# Design review of a nanobody against Paenibacillus UPF0102 protein A7K91_02555

A methionine on a strand of the target, UPF0102 protein A7K91_02555 from Paenibacillus, offered a hydrophobic foothold in a site rich in arginines and glutamates.

Target sequence: MSDRRKKTGQLGEREACRRLIEEGYMIRDVNWRCRSGEIDVVAEVDNRIVFIEVRSRSISSLGRFGTAAESVDYRKMQKIRNVAAVYLRQKGLQERAVRFDVITVAFHLGSGDFGSRDGEVIEGGASPLIKDYRHYTGAF

Starting nanobody sequence: QLQLVESGGGLVQAGGSMRLSCAASGSISGDQMGWHRQAPGKQRELVAAIGKKNTATDDSVKGRFTISRDNTKNTVYLQMNSLKVEDTAVYYCARIELGPGIETYWGQGTQVTVSS

The predicted pose of the binder on its target:
Amino acid sequence: MSDRRKKTGQLGEREACRRLIEEGYMIRDVNWRCRSGEIDVVAEVDNRIVFIEVRSRSISSLGRFGTAAESVDYRKMQKIRNVAAVYLRQKGLQERAVRFDVITVAFHLGSGDFGSRDGEVIEGGASPLIKDYRHYTGAF
Amino acid sequence: QLQLVESGGGLVQAGGSMRLSCAASGSISGDQMGWHRQAPGKQRELVAAIGKKNTATDDSVKGRFTISRDNTKNTVYLQMNSLKVEDTAVYYCARIELGPGIETYWGQGTQVTVSS
């Protein structure tokens, strides 16, 4: 995974959490890991535990992706469900209703730490330009 | 840089009540704030959290503990009623900050000891 893709993923997770909080979700964990894998964001809304896969991509100024967009395939969905079961057991939340969501975030390539050409720094976590943001509730 | 200072801990008899306060040095409006606790020999666990529109409370304290906030005073509270010996722990105020990354900021903690 390239450094640009890692940074894009972190920015996507930040934007997802910001929007989730604004929409009334409670963030429980971010990048939660166990032996079986990881979950990008675990949140709670209306007494429901929500497991969220965040997909991020960058878009060049010419309308091209800096990297190929990733999709959530069946095997990844099953892994997330397995990791979620571990999470629920470890946290004592087995009686809660659950939901599995996908959030997609597309950034303009010239934003944030990708956009410094001549040493210009956007300090303090300046937000990149968001081109598209979608939240697919119950996506799997 | 935001500082979180907890107060209100101490010794209390089982069945009693206690209110913890967490004063922030700056605005907490719009932030998710919470209380966690760490009992001897256990991992730090979420007790209660408060966001923009709602709260969440761990099942072990539901009905006994209430989280609240006063954004004009930049303060978060944990009202603890019907205290039990198993509530004995260090209680930490927490803030999820959405800066360059996602970070949780912690206070120093305040000891709550519930005696039988």

That methionine, Met26, lay against Gln32 of the binder's CDR1 and Asn54 and Ala56 of its CDR2, while CDR3 reached the target helix carrying Arg14, Cys17 and Arg18. All structures and binding effects here were computed, not measured, and may be mistaken.

1. L98R was predicted to bind far worse than the starting design, which remained the running best. Binder Leu98, in CDR3, had rested against target Cys17 and Arg18, and the arginine candidate could not be placed reliably. A positive charge was probably a poor substitute for a nonpolar side chain so near the helix's own arginines.

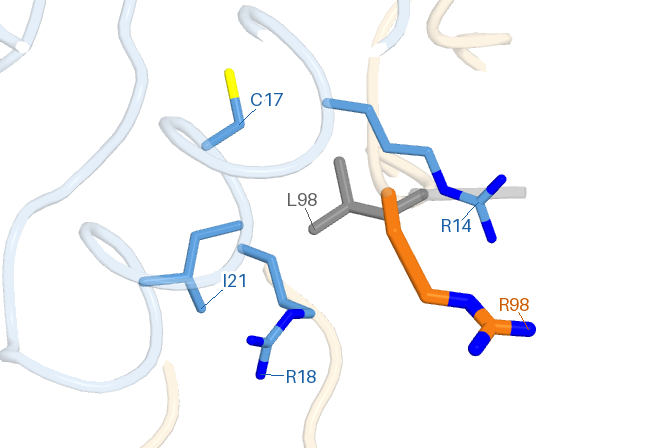
L98R is shown with the old side chain in gray, the new one in orange, and target Arg14, Cys17, Arg18 and Ile21 in blue. Only one of the repeated predictions is pictured each time, with dashes for its possible hydrogen bonds; the text follows the consensus of the predictions, so the two can differ.

2. Q32V was strongly disfavored by the calculation and was dropped. Binder Gln32 had lain against target Met26 and Ile27 and hydrogen-bonded to the Ile27 backbone. No dependable binding geometry emerged with valine, plausibly because its short, nonpolar side chain could not supply that bond.

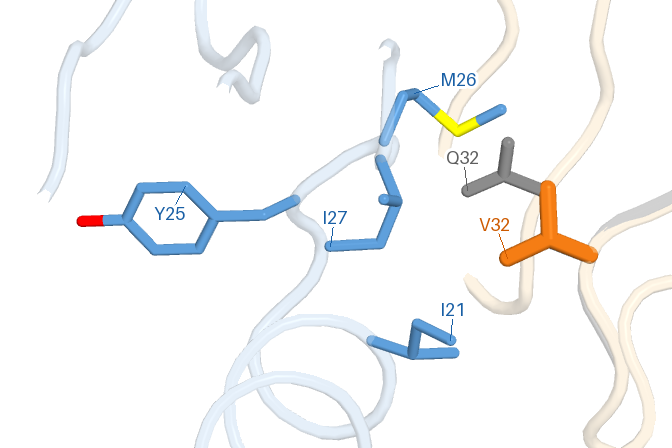
Q32V is overlaid on the earlier design's pose beside target Ile21, Tyr25, Met26 and Ile27.

3. A56Y with I102Q was expected to hurt badly, and neither was kept. Binder Ala56 had touched target Met26, while Ile102 in CDR3 had covered target Glu13, Arg14, Cys17 and Val30. The new complex was too uncertain to interpret. Tyrosine's bulk or glutamine's polarity on a partly hydrophobic patch could have been responsible.

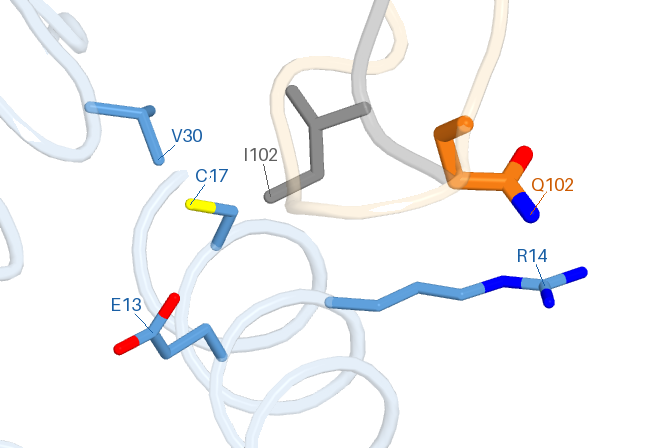
I102Q is shown with target Glu13, Arg14, Cys17 and Val30.

4. G99T with T104F, both in CDR3, was predicted to be beneficial and became the running best. Binder Gly99 had made a backbone hydrogen bond to target Arg14, which Thr99 only grazed. Binder Thr104 had lacked a steady partner, whereas Phe104 lay against target Arg28. Binder Lys62 also ceased to sit near the like-charged target Arg96. An aromatic ring suits arginine's flat, charged end and may have supplied the gain, but the mutations were not separated.

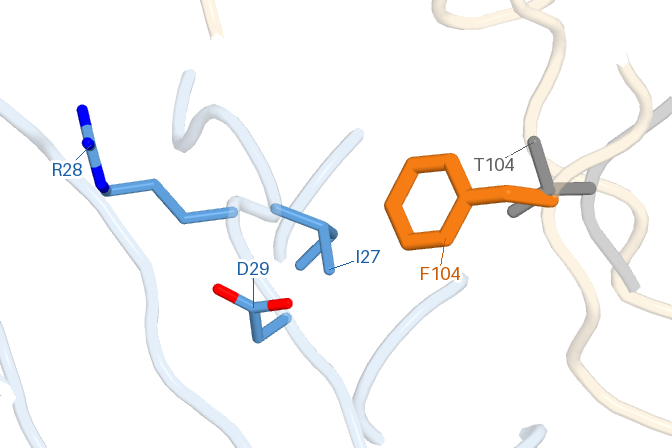
T104F is shown with target Ile27, Arg28 and Asp29.

5. Q32L with N54I gave much weaker predicted binding and was set aside. Binder Gln32 and Asn54 had hydrogen-bonded to the target backbone at Ile27 and Gly24, respectively. Neither replacement side chain could do so, which may explain why no trustworthy arrangement was found.

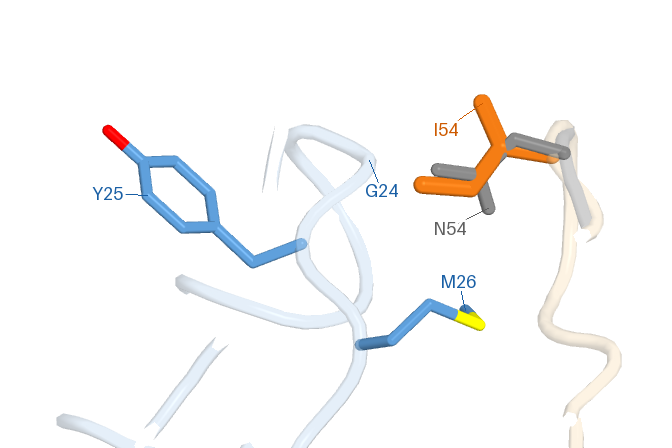
N54I is superimposed on the earlier design's pose near target Gly24, Tyr25 and Met26.

6. F104D was predicted to be highly deleterious, so the binder kept Phe104. Its ring had leaned on target Arg28, and although aspartate might have paired with that arginine, the candidate had no reliable placement. Loss of the broad ring surface, perhaps compounded by repulsion from target Asp29, was a plausible cause.

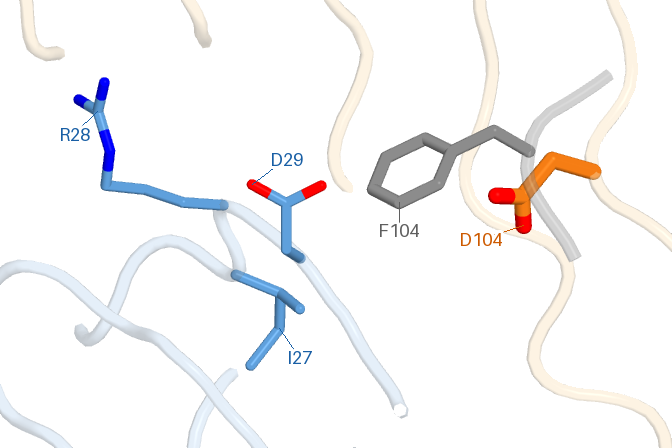
F104D is overlaid on the earlier design's pose beside target Ile27, Arg28 and Asp29.

7. A56L was predicted to bind better and was carried forward. In the running best, binder Ala56 had only brushed target Met26 and Glu44, and leucine made fuller contact with both. Binder Asp58 also gained a salt bridge to target Arg28, and binder Pro100 settled against target Arg14. The larger aliphatic side chain probably filled spare room beside the methionine.

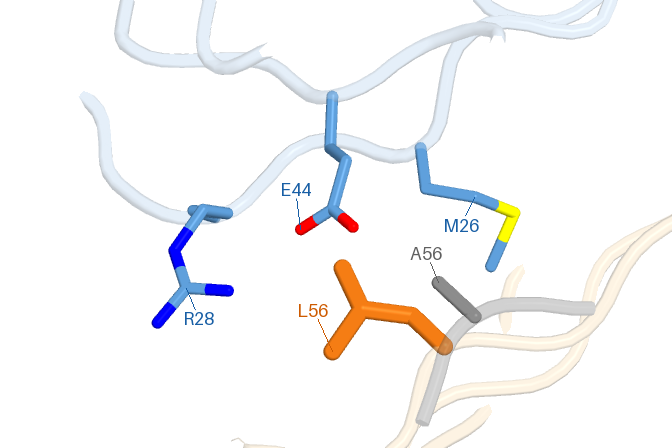
A56L is shown with target Met26, Arg28 and Glu44.

8. N54I with I96M was heavily disfavored by the calculation and was discarded. Binder Ile54 touched target Met26 and Glu44 but lacked asparagine's hydrogen bond to the target Gly24 backbone. In CDR3, Met96 met target Ile27 as Ile96 had. Despite new contacts from binder Ala49 and Lys52, binder Leu56 lost its hold on target Met26 and Glu44, and binder Leu46 left target Arg28. The missing bond and disturbed packing suggested a cost at position 54, though I96M may have contributed.

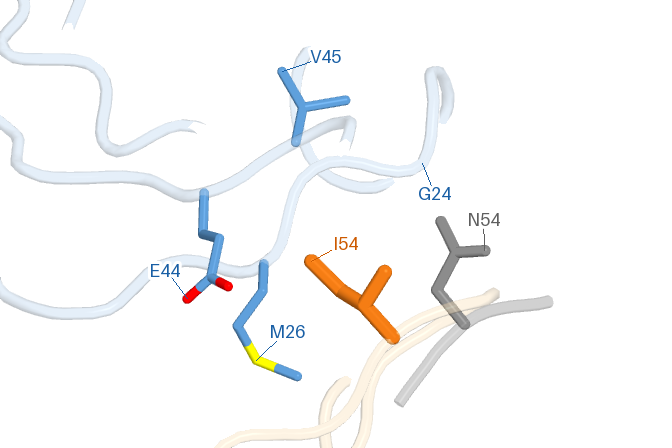
N54I is shown with target Gly24, Met26, Glu44 and Val45.

9. Q32M was expected to hurt substantially and was not retained. Binder Met32 preserved the contacts with target Met26 and Ile27 and added Ile21, but gave up the hydrogen bond to the Ile27 backbone. In CDR3, Leu98 lost target Cys17 and Pro100 lost target Arg14. As with valine, the likeliest reading was that nonpolar contact could not replace glutamine's amide.

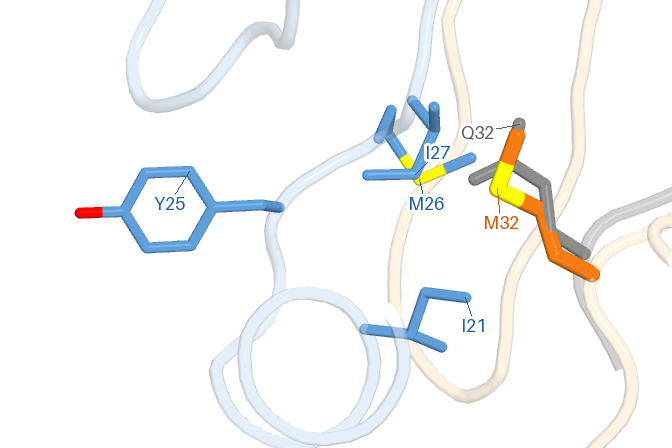
Q32M is shown with target Ile21, Tyr25, Met26 and Ile27.

10. With G30S and L98I, predicted binding was weaker, and the running best stood. In CDR1, Gly30 had skimmed target Ile21, while Ser30 found no lasting contact. Binder Leu98 had spanned target Cys17, Arg18 and Ile21; Ile98 instead met target Arg14, which binder Pro100 no longer contacted. Branching closer to the backbone may have fitted the helix less well, although the serine's share was unknown.

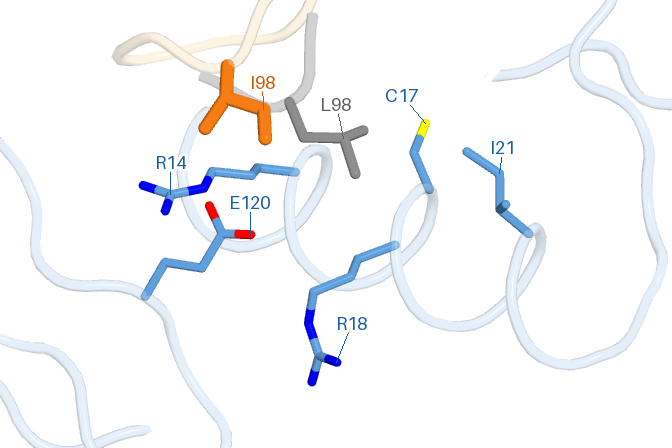
L98I is shown with target Arg14, Cys17, Arg18, Ile21 and Glu120.

11. Q32F with T99E was predicted to bind far worse and was rejected. Binder Glu99 turned threonine's glancing contact with target Arg14 into a salt bridge. Binder Phe32 covered target Ile21, Met26 and Ile27 without glutamine's hydrogen bond. Binder Leu98 also traded target Cys17 for Arg14, and binder Pro100 lost that arginine. The resemblance to Q32M suggested that the salt bridge could not offset the lost bond, but T99E was not tested alone.

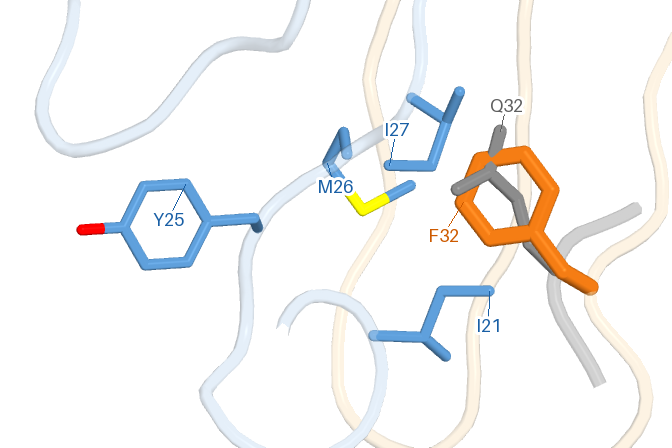
Q32F is shown with target Ile21, Tyr25, Met26 and Ile27.

12. L56Q was predicted to be strongly deleterious, and leucine stayed. Binder Gln56 still reached target Met26 and Glu44, and binder Ala49 gained contact with the methionine. However, binder Asp58 lost its salt bridge to target Arg28, and binder Pro100 came away from target Arg14. Reach alone thus seemed insufficient, and a polar amide probably suited the methionine less well than leucine did.

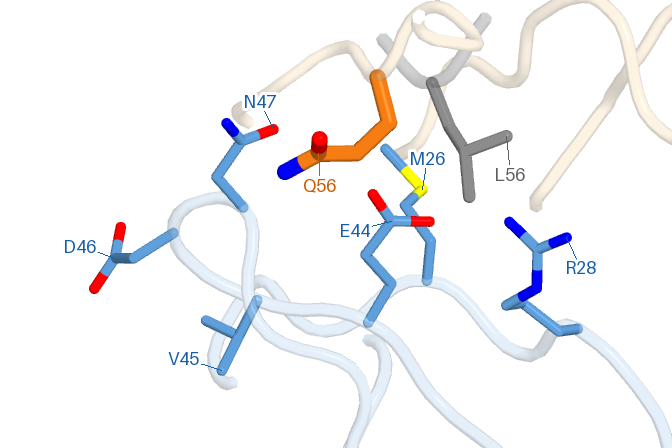
L56Q is shown with target residues including Met26, Arg28, Glu44 and Asn47.

13. G51K with L98N left predicted binding far weaker, and both were dropped. In CDR2, Gly51 had been in faint contact with target Met26, while binder Leu98 had lain along the target helix. The calculation gave no credible complex. Lysine may have crowded the methionine, or asparagine may have been too polar for the patch around target Cys17 and Ile21.

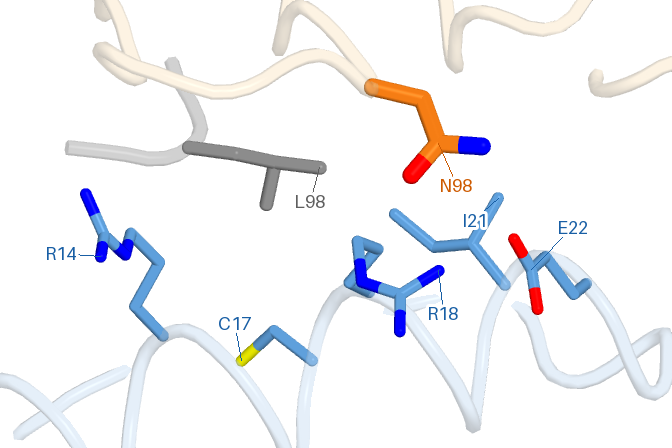
L98N is superimposed on the earlier design's pose near target Arg14, Cys17, Arg18, Ile21 and Glu22.

14. L56H with D58Y was expected to hurt greatly and was not adopted. Where binder Leu56 had sat against target Met26 and Glu44, histidine only grazed target Met26 and Asn47. Binder Tyr58 touched target Glu44 but forfeited aspartate's salt bridge to target Arg28. New contacts from binder Ala49, Pro100 and Phe104 apparently did not make up for these CDR2 losses.

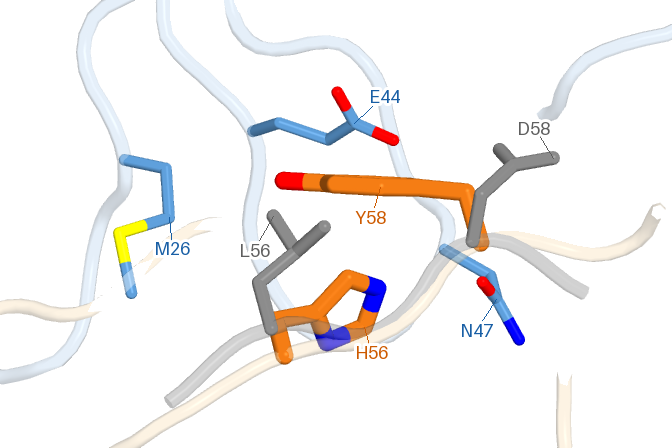
L56H and D58Y are shown with target Met26, Glu44 and Asn47, with the old binder overlaid on the new pose.

15. G51T with I102P was favored by the calculation and became the running best. Binder Thr51 engaged target Ile21 and Met26, where glycine had scarcely reached the methionine. Binder Pro102 kept isoleucine's contacts with target Arg14, Cys17 and Val30 and added Glu13. Binder Phe104 regained steady contact with target Arg28, while binder Pro100 lost target Arg14. Threonine may have filled a gap and proline may have stiffened CDR3, but neither could be credited alone.

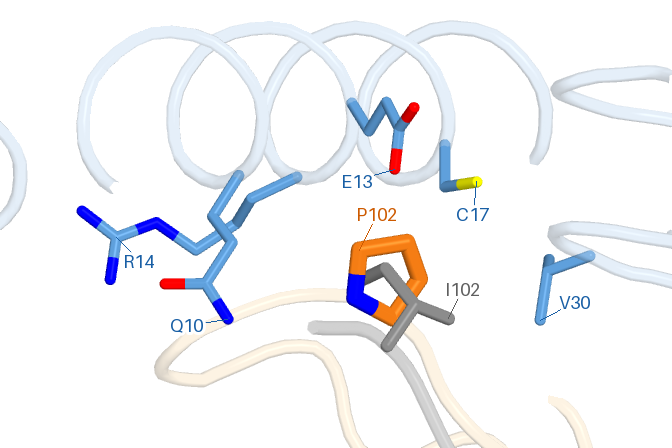
I102P is shown with target Gln10, Glu13, Arg14, Cys17 and Val30.

16. T99W was predicted to be neutral, so the running best was unchanged. Binder Trp99 lay against target Arg14, which threonine had only brushed. The contacts did not explain why the fuller packing brought no benefit.

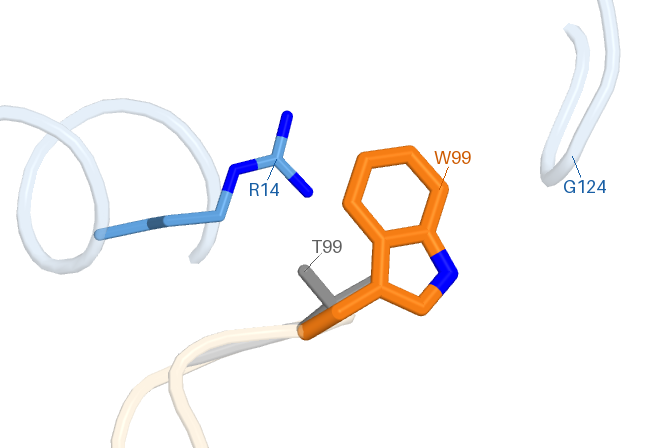
T99W is shown with target Arg14 and Gly124.

The best design overall was candidate 15, which carried G51T, A56L, G99T, I102P and T104F. It was predicted to bind far better than the start, and its interface was modelled with confidence.

Final nanobody sequence: QLQLVESGGGLVQAGGSMRLSCAASGSISGDQMGWHRQAPGKQRELVAAITKKNTLTDDSVKGRFTISRDNTKNTVYLQMNSLKVEDTAVYYCARIELTPGPEFYWGQGTQVTVSS

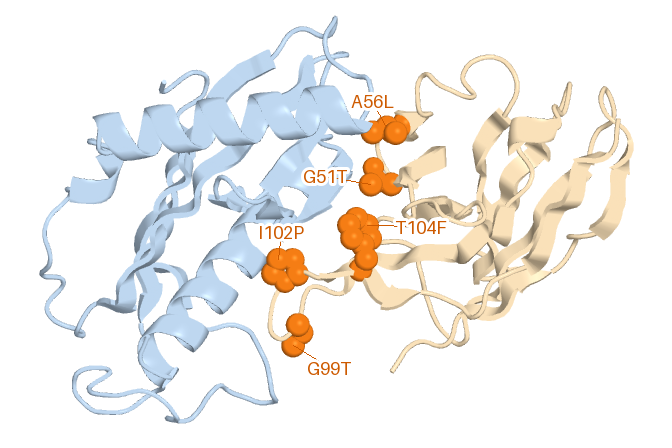
The whole final complex is shown with the target in pale blue, the binder in pale orange, and the side chains that differ from the start as orange spheres.

The predictions favored a binder that hydrogen-bonded to the target backbone while packing around target Met26. Binder Gln32, Asn54 and Lys53 supplied those bonds, to target Ile27, Gly24 and Glu22 respectively, with the clearest evidence for Gln32. Beside the methionine, the calculation preferred aliphatic leucine at binder position 56, and it favored a small threonine at 51 when paired with proline at 102.

On the target helix, the favored binder residues were nonpolar Leu98 and Pro102, while position 99 accepted threonine or tryptophan. Target Arg28 was met by the binder's acidic Asp58 and aromatic Phe104, and target Arg96 by binder Asp59, which was never varied. The predictions argued against hydrophobic replacements for binder Gln32, glutamine at 56, arginine at 98 and aspartate at 104. Less directly, through paired mutations, they also argued against giving up binder Asn54 or Asp58.